User: The target is a type II toxin-antitoxin system RelE/ParE family toxin from Bacteroidota (the sequence may be one domain of it), and the binder is a nanobody.
Target sequence: MELFEIEFLPEALEYLNEIPVKAKDKILFNMAMAKSRKDPKLFKPLQDGIWYFRTQHFGIHYRIFAFCDKTNKIETLVIATHGIIKKSDKPEKSEILRAKAIKDKYFESKK
Starting binder sequence: QVQLQESGGGLVQAGGSLRLSCAASGNIDSLDSMGWYRQAPGKEREFVAAIFQSGLTLYADSVKGRFTISRDNAKNTVYLQMNSLKPEDTAVYYCASFTLQYWGQGTQVTVSS

In silico complex, binder last:
């Protein structure tokens, strides 16, 4: 039983194709695990309807930002917007704003 | 562009086995992380199994222990061995990239009771 399905927007796909294959695989595996269970180590809400998927691989912390699309009454879609490497001094607010802009554009295009 | 071609579907009695194949062709250097999905009439598409570029695998709970996904990178082919088939396994089975960027046309699997 899956909690949601995942759709990848172009920027998220570009990011996944730019990082090492082993990191990409770990990210995708963790995203798949998050679909079948609630686990804040894997998938965590932030603010303004923005979430992220979390992966650690060889000490590097990857984040894939996302939002939920519940306009389909049958299933919840989680829309992956983009990815980053989390660094201790990097502000999260700018990435939330970036994801929110992508979310707004996504829903605007559905009209 | 990558093209996916499924094969190996058909009609089988409950308890039987089928082996699905998914051959990838086109402009690829190596096979991506791949998955099998299925859709029964009037139902939403559901995840069945995935195999990642590293060889790591993942299965839906409904098929765990009965289905085995594998890959042959030399042939750019992914396989789904389906054992102990049940009528509820009846569906069109699709091979797809795990990110759902490209899909095959599907192959029908029908399990009679």
């Amino acid at each position: 039983m899956e909690l949601f399905e995942i759709e990848f927007l172009p920027e998220a796909l570009e990011y996944l194709n730019e990082i090492p294959v082993k990191a990409k695989d770990k990210i995708l595996f963790n995203m798949a695990m998050a679909k079948s269970r609630k686990d804040p180590k894997l998938f965590k809400p932030l603010q303004d309807g923005i979430w992220y998927f979390r992966t650690q691989h060889f000490g590097i912390h990857y984040r894939i930002f996302a939002f939920c699309d519940k306009t389909n009454k049958i299933e919840t879609l989680v829309i992956a917007t983009h990815g980053i490497i989390k660094k201790s001094d990097k502000p999260e607010k700018s990435e939330i704003l970036r994801a929110k802009a992508i979310k707004d554009k996504y829903f605007e295009s559905k009209k | 562009q990558v093209q996916l071609q499924e094969s190996g579907g058909g009609l089988v009695q409950a308890g039987g086995s089928l082996r699905l194949s998914c051959a990838a062709s086109g402009n690829i250097d190596s096979l991506d992380s791949m998955g099998w999905y299925r859709q029964a009439p009037g139902k939403e598409r559901e995840f069945v199994a995935a195999i990642f570029q590293s060889g790591l695998t993942l299965y839906a709970d409904s098929v765990k222990g009965r289905f085995t996904i594998s890959r042959d990178n030399a042939k750019n082919t992914v396989y789904l061995q389906m054992n102990s088939l049940k009528p509820e396994d009846t569906a069109v089975y699709y091979c797809a990239s795990f990110t759902l960027q490209y899909w095959g046309q599907g192959t029908q699997v029908t399990v009679s009771s």
Both the structures and the verdicts on binding here are computed, the verdicts from interface scores on predicted complexes, and nothing is measured. Residues are numbered sequentially along each chain, not by an antibody scheme. The first swap is L56F. What does Leu56 do, and how does the variant fare?

Model: Leu56 sits in the binder's CDR2 and packs against the target's Phe29, a helix residue. Replacing it with Phe trades a branched aliphatic side chain for a flat aromatic one. The swap is predicted to be deleterious, so the starting design remains the current lead. The model doesn't settle on a reliable placement for the variant, which leaves no new contacts to compare. A likely reason is that the larger ring fits poorly in the space beside Phe29.

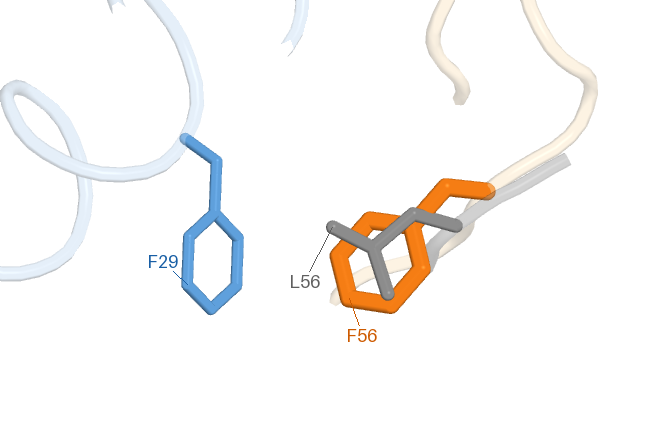
Close-up of L56F, with the binder's old side chain in gray, the new one in orange and the target's Phe29 in blue. Dashes in these pictures mark polar contacts in a single prediction; the text goes by what most predictions agree on, which may be fewer bonds.

User: What about L56H, at the same position?

Model: The starting point is again Leu56 against the target's Phe29, but His brings a ring that is also polar. The predicted effect is strongly negative, and the swap is dropped. Once more there is no trustworthy pose to read. His is a poor replacement for a greasy side chain on a greasy neighbor, which probably counts against it.

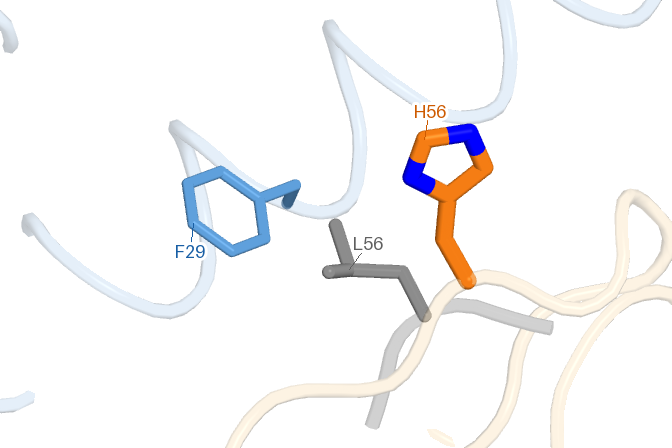
Close-up of L56H, with the target's Phe29.

User: Moving to CDR3, how does Q101T do?

Model: Gln101 lies near the end of CDR3, where its side chain rests on the target's Leu13, a helix residue. Thr is shorter and branched. By the model, this variant is less likely to bind, and the current lead stands. The predicted placement is too uncertain to show what Thr101 touches. The shorter side chain may simply cover less of Leu13.

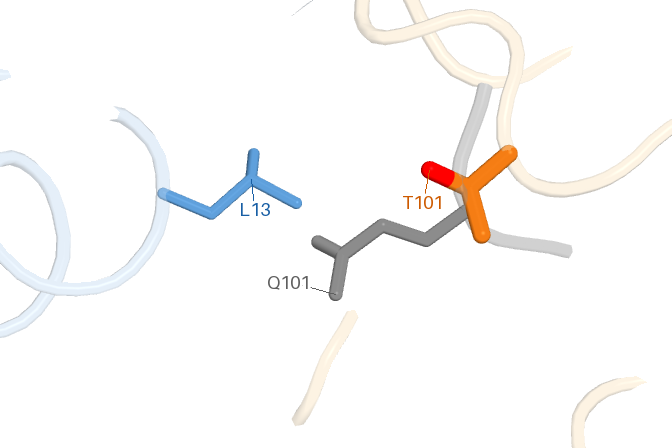
Close-up of Q101T, with the target's Leu13.

User: Next is Q53E. What does Gln53 contribute, and does a negative charge change it?

Model: Gln53, in CDR2, packs on the target's Val21, while its backbone hydrogen-bonds to the target's Asp25. Glu is nearly the same size but carries a negative charge. The swap is predicted to be neutral, so it isn't carried forward. Both contacts survive, and the new charge now lies close to Asp25, which is also negative. That repulsion is an expected cost, but here it doesn't visibly move the prediction.

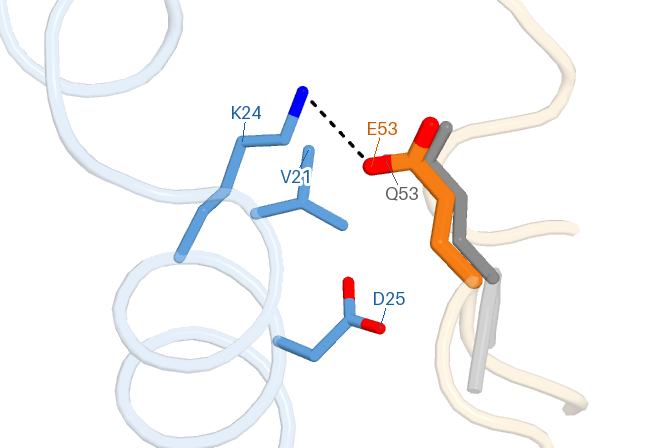
Close-up of Q53E, with the target's Val21, Lys24 and Asp25.

User: And F98L, back in CDR3?

Model: Phe98 packs on two residues of one target helix, Leu28 and Ala32. Leu keeps the greasy character but gives up the ring and some reach. The model puts this variant far below the current lead: the swap is predicted to be strongly deleterious. Its pose is too unsure to say which contacts remain. Leu's shorter reach may leave part of that helix surface uncovered.

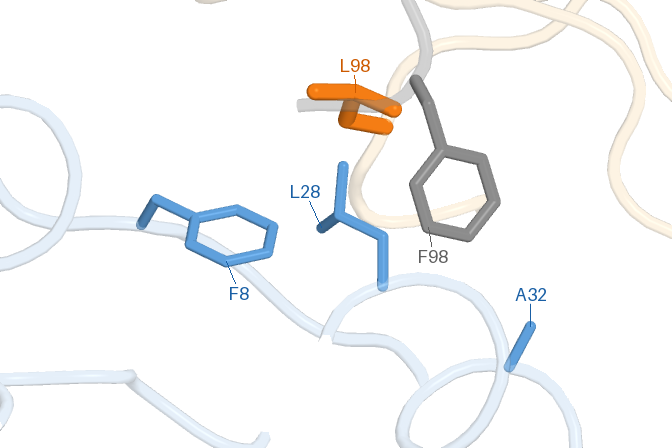
Close-up of F98L, with the target's Phe8, Leu28 and Ala32.

User: Now two swaps together, S33A/F98M. What are the old residues doing?

Model: Ser33, in CDR1, hydrogen-bonds to the target's Asp25, and Phe98 packs on the target's Leu28 and Ala32. Ala removes the hydroxyl, while Met replaces the ring with a long, flexible chain. The pair is predicted to be beneficial, and S33A/F98M becomes the current lead.

The direct contacts don't explain the gain. Ala33 makes only light contact with the target's Asp25 and Leu28, and Met98 only grazes Phe8 and Ala32. Nearby, the binder's Asp32 now rests against the target's Leu28, and Gln53 shifts its packing from Val21 to Asp25. A small resettling of the binder could be what helps, but the two swaps arrive together, so neither can be credited alone.

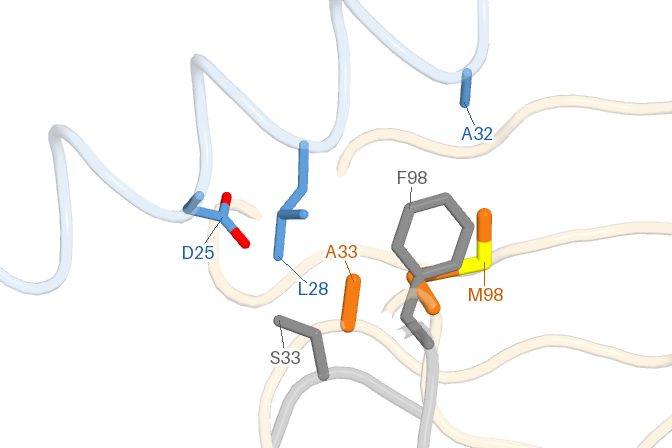
Close-up of S33A/F98M, with the target's Asp25, Leu28 and Ala32.

User: On that lead, what happens with L58S?

Model: Leu58, at the far end of CDR2, packs on the target's Phe29, Ala32 and Met33, an entirely nonpolar patch of helix. Ser is small and polar. The predicted effect is negative, and large. No dependable pose emerges for the variant. The likely reason is plain: a short hydroxyl side chain can't replace the greasy surface that Leu lays over those three residues.

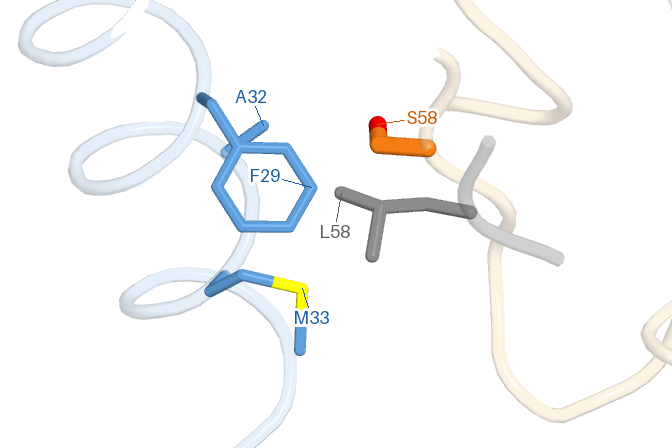
Close-up of L58S, with the target's Phe29, Ala32 and Met33.

User: Q53E comes up again, this time on the current lead. Is the setting different?

Model: It is. Gln53 now packs on the target's Asp25 rather than Val21, and its backbone hydrogen bond to Asp25 is still there. In this setting the swap is predicted to be deleterious, where before it was neutral, so Gln53 stays. The listed contacts are the same with Glu53 as with Gln53, so they don't account for the drop by themselves. A negative side chain packed on a negative one is a reasonable suspect.

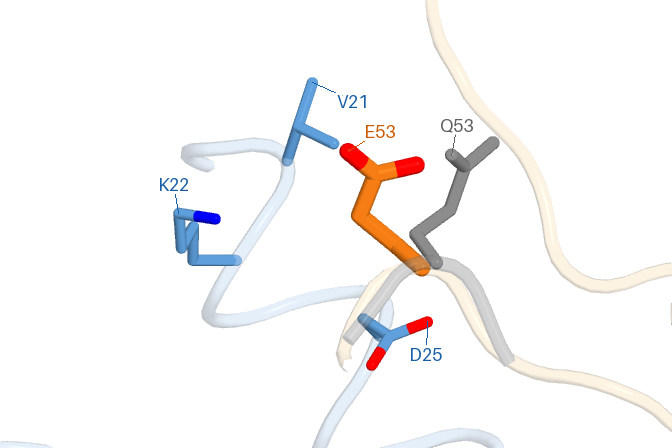
Close-up of Q53E on the S33A/F98M lead, with the target's Val21, Lys22 and Asp25.

User: How about F52N?

Model: Phe52 is a central CDR2 residue that packs on the target's Asp25, Leu28 and Phe29. Asn is smaller, polar and has no ring. By the model, this variant is much less likely to bind than the current lead, which is kept. The prediction offers no firm pose for it. Losing a large greasy side chain over Leu28 and Phe29 is the probable cause.

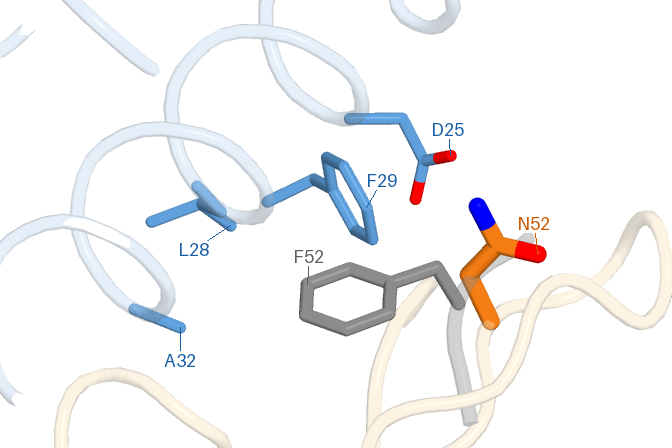
Close-up of F52N, laid onto the earlier design's pose, with the target's Asp25, Leu28, Phe29 and Ala32.

User: L100E puts a charge into CDR3. What is Leu100 touching?

Model: Very little: it lightly brushes the target's Glu5 and Ile6, both on a strand. Glu could in principle find a positive partner nearby. The swap is nonetheless predicted to be deleterious, and Leu100 is retained. Glu100 does form a salt bridge with the target's Lys35, but it also sits close to Glu5, another negative charge. It seems that the new attraction doesn't repay the repulsion.

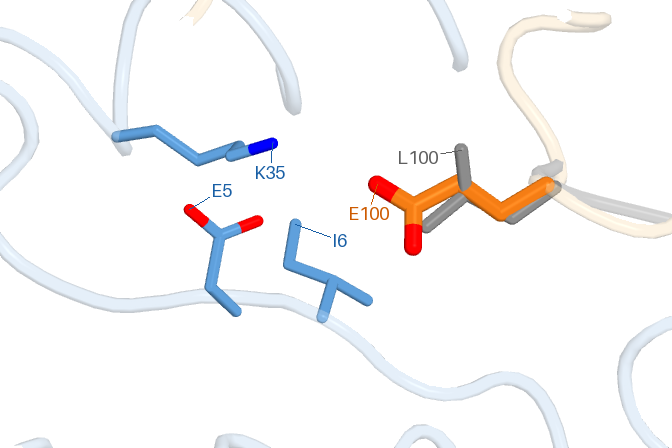
Close-up of L100E, with the target's Glu5, Ile6 and Lys35.

User: L58I is a milder change than L58S. Does the model treat it that way?

Model: The old contacts are the same, Leu58 on the target's Phe29, Ala32 and Met33, and Ile is just as greasy and about as large. Even so, the variant is predicted to be strongly deleterious. Its placement is too doubtful for a contact-by-contact comparison. Since greasiness and size barely change, the different branching of Ile is the natural suspect, which suggests a patch that is particular about shape.

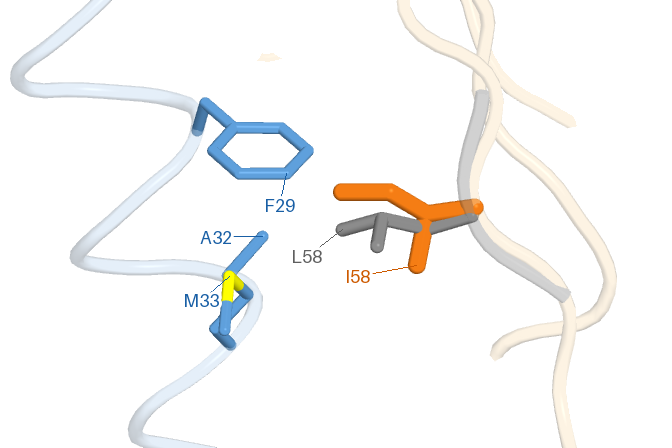
Close-up of L58I, laid onto the earlier design's pose, with the target's Phe29, Ala32 and Met33.

User: F52Y keeps the aromatic ring. How does that one come out?

Model: Tyr differs from Phe52 only by a hydroxyl, at a site that packs on the target's Asp25, Leu28 and Phe29. The predicted effect is strongly negative, so Phe52 stays in the current lead. The model gives no pose solid enough to show where the hydroxyl goes. One reading is that the added polar group is unwelcome among greasy neighbors, with too little gained from Asp25 to make up for it.

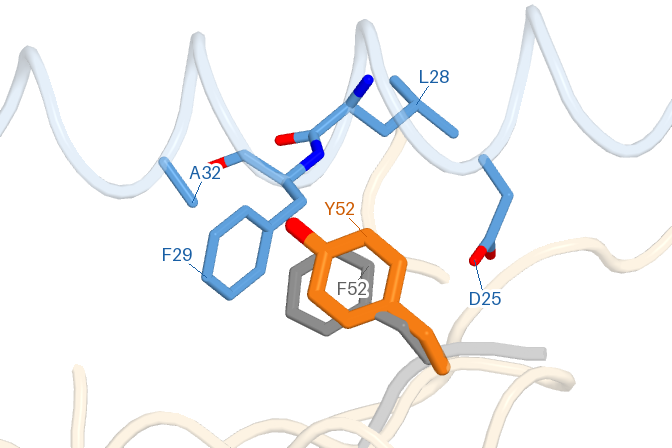
Close-up of F52Y, laid onto the earlier design's pose, with the target's Asp25, Leu28, Phe29 and Ala32.

User: What about A33F in CDR1, at one of the positions already changed?

Model: Ala33 makes only light contact with the target's Asp25 and Leu28, so a larger side chain might be thought to add packing. The model expects otherwise: this variant is far less likely to bind than the current lead. No convincing pose is produced. The bulk of Phe probably can't be fitted between CDR1 and the target without pushing the binder away.

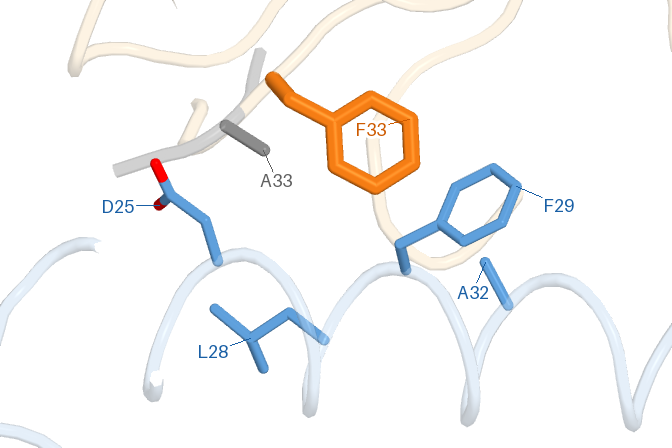
Close-up of A33F, with the target's Asp25, Leu28, Phe29 and Ala32.

User: And F52L, the aliphatic option at that position?

Model: Phe52 still covers the target's Asp25, Leu28 and Phe29, and Leu would keep the site greasy but without a ring. The swap is predicted to be strongly deleterious and is not adopted. Again, the pose is too uncertain to yield contacts. With Asn, Tyr and Leu all faring badly, the site appears to want both the aromatic ring and the absence of a polar group.

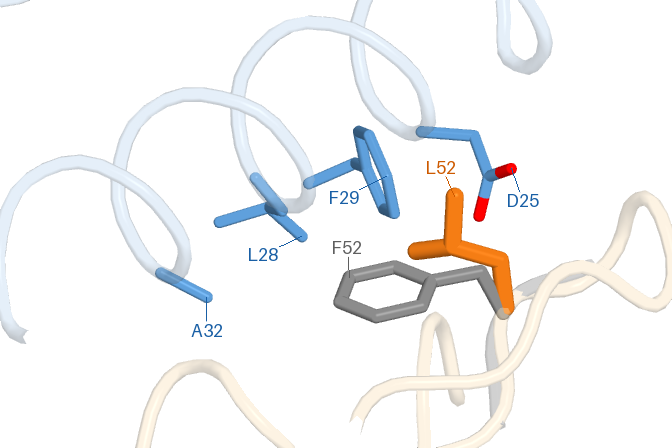
Close-up of F52L, laid onto the earlier design's pose, with the target's Asp25, Leu28, Phe29 and Ala32.

User: S54G takes a side chain away altogether. What does Ser54 do?

Model: Ser54, in CDR2, bonds to the target's Asp25 twice over, with one hydrogen bond from its backbone and another from its side chain. Gly could keep only the first. The predicted effect is negative and large, and Ser54 remains. There is no reliable pose to confirm which bonds persist. The lost hydroxyl, a good partner for a negative residue, is the likeliest cause.

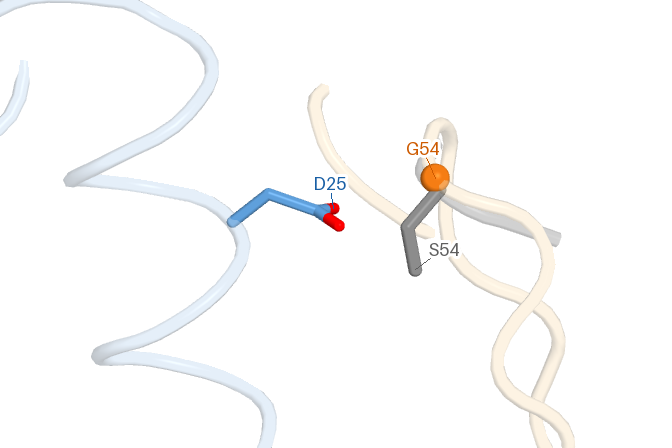
Close-up of S54G, laid onto the earlier design's pose, with the target's Asp25.

User: T99I is next. Which target residues does Thr99 meet?

Model: Thr99, in CDR3, packs on the target's Phe8, Leu13 and Leu28. With three greasy neighbors, Ile looks like a plausible replacement on paper. By the model, however, the variant is much less likely to bind, and the current lead is unchanged. The complex isn't placed with any confidence, so the contacts can't settle why. Ile is larger than Thr, and the space there may be too tight for it.

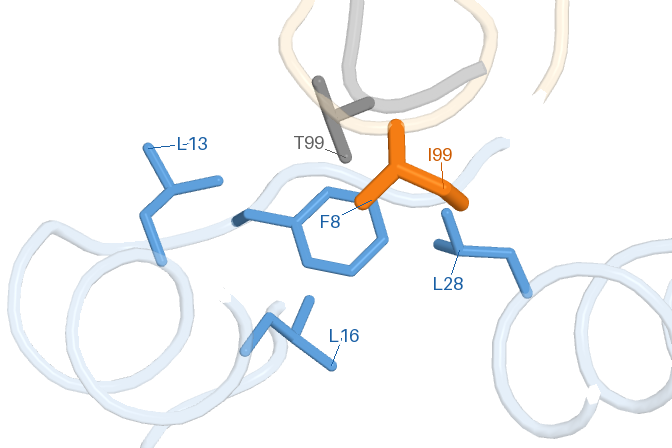
Close-up of T99I, laid onto the earlier design's pose, with the target's Phe8, Leu13, Leu16 and Leu28.

User: How does Q53I do, with a greasy side chain at position 53?

Model: In the current lead, Gln53 packs on the target's Asp25 and hydrogen-bonds to it through its backbone. Ile leaves the backbone in place and swaps a polar side chain for a nonpolar one. The swap is predicted to be beneficial, and the current lead now carries S33A, F98M and Q53I. Ile53 shows the same two contacts as Gln53, so the listed contacts don't explain the improvement. What can be said is that Ile, unlike Glu, places no negative charge against Asp25.

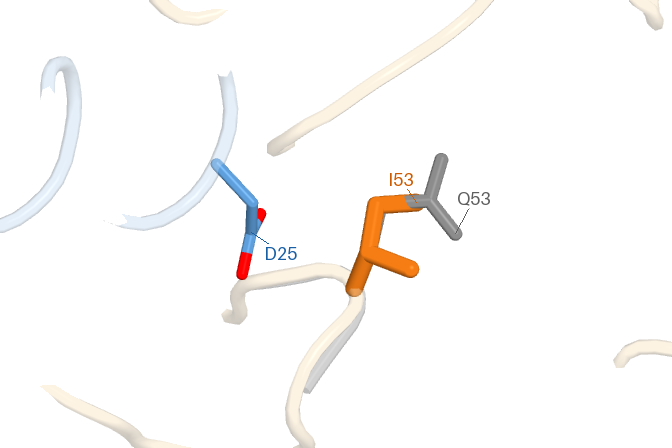
Close-up of Q53I, with the target's Asp25.

User: S54Y keeps a hydroxyl but adds a ring. What happens?

Model: Ser54 still makes its backbone and side-chain hydrogen bonds to the target's Asp25. Tyr carries a hydroxyl too, but at the end of a much bulkier side chain. The variant is predicted to be strongly deleterious, so Ser54 is kept. No well-defined pose supports a closer look. A large ring where a small side chain sits close to Asp25 probably doesn't fit.

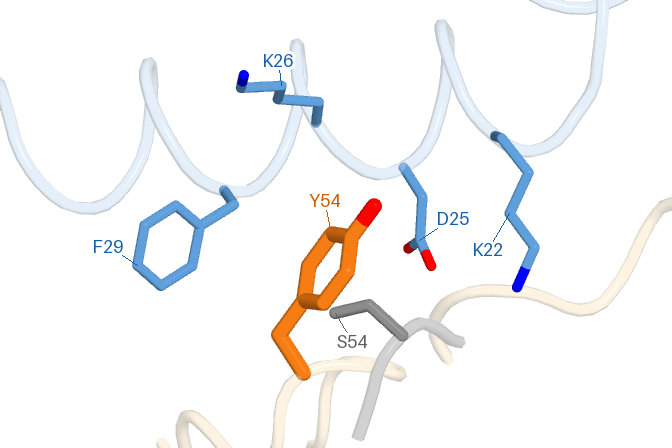
Close-up of S54Y, with the target's Lys22, Asp25, Lys26 and Phe29.

User: L56A returns to the position where Phe and His were tried. What does the smaller side chain do?

Model: Leu56 packs on the target's Phe29, and Ala keeps the nonpolar character while removing most of the bulk. This variant is more likely to bind, by the model, and replaces the current lead. Ala56 still packs on Phe29. A small nonpolar side chain may let CDR2 sit more comfortably there, which agrees with the poor predictions for the two ring-bearing swaps, although those were tried on the starting design.

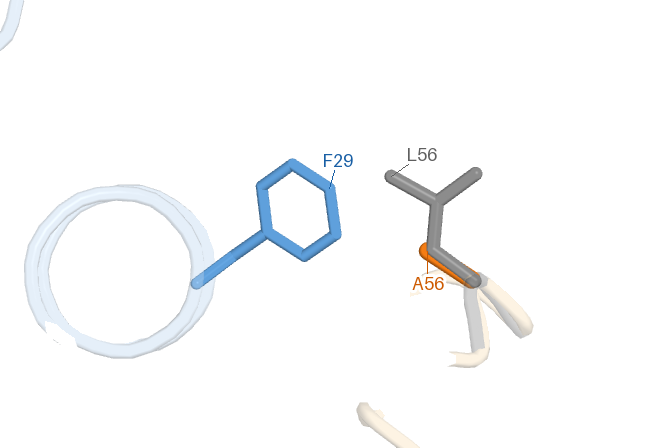
Close-up of L56A, with the target's Phe29.

User: Which design is best overall, then, and what does this target want from a binder?

Model: The best design carries S33A, Q53I, L56A and F98M. It is predicted to be far better than the starting design, though its modelled interface earns only moderate confidence.
Final binder sequence: QVQLQESGGGLVQAGGSLRLSCAASGNIDSLDAMGWYRQAPGKEREFVAAIFISGATLYADSVKGRFTISRDNAKNTVYLQMNSLKPEDTAVYYCASMTLQYWGQGTQVTVSS

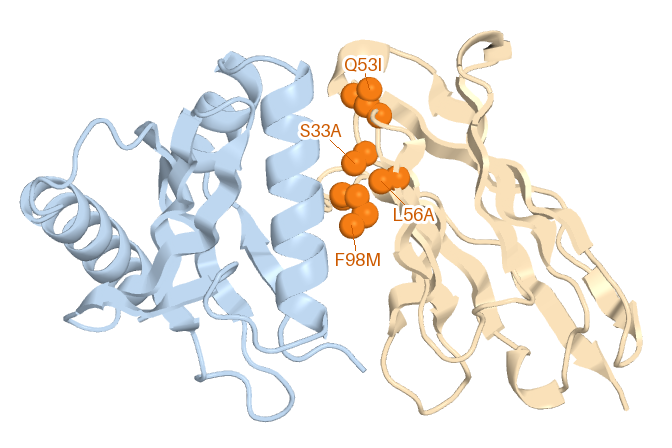
The whole final complex, with the target in pale blue, the binder in pale orange and the side chains that differ from the start as orange spheres.

The predictions favor a binder whose CDR2 lies on the target helix that runs through Asp25, Leu28, Phe29, Ala32 and Met33. Position 52 needs Phe: Asn, Tyr and Leu are all predicted to be much worse. Position 58 needs Leu, since neither polar Ser nor similarly greasy Ile is tolerated. Position 56 favors something small and nonpolar, and rings there should be avoided.

Around the target's Asp25, the binder does best with Ser at 54, where both Gly and Tyr fail. The side-chain bond isn't seen in the final pose, though the backbone one is, so the hydroxyl's role remains uncertain. Position 53 favors Ile. Glu there ranges from neutral to harmful, so added negative charge is best avoided.

In CDR3, Thr99 suits the spot formed by the target's Phe8, Leu13 and Leu28, and Gln101 is better than Thr over Leu13. Glu at 100 is disfavored even with a salt bridge to Lys35. Position 98 is less clear: Leu is poor in place of Phe, while Met appears only alongside S33A, so its own effect is unknown. The same doubt covers Ala33, but bulky Phe at that position is clearly disfavored.

Asp32 in CDR1 is never varied. In the final pose it forms a salt bridge with the target's Lys24, which makes it a sensible residue to keep. Overall, the predictions reward closely matched greasy side chains on the helix, small residues where space looks tight, and no new negative charge beside Asp25 or Glu5.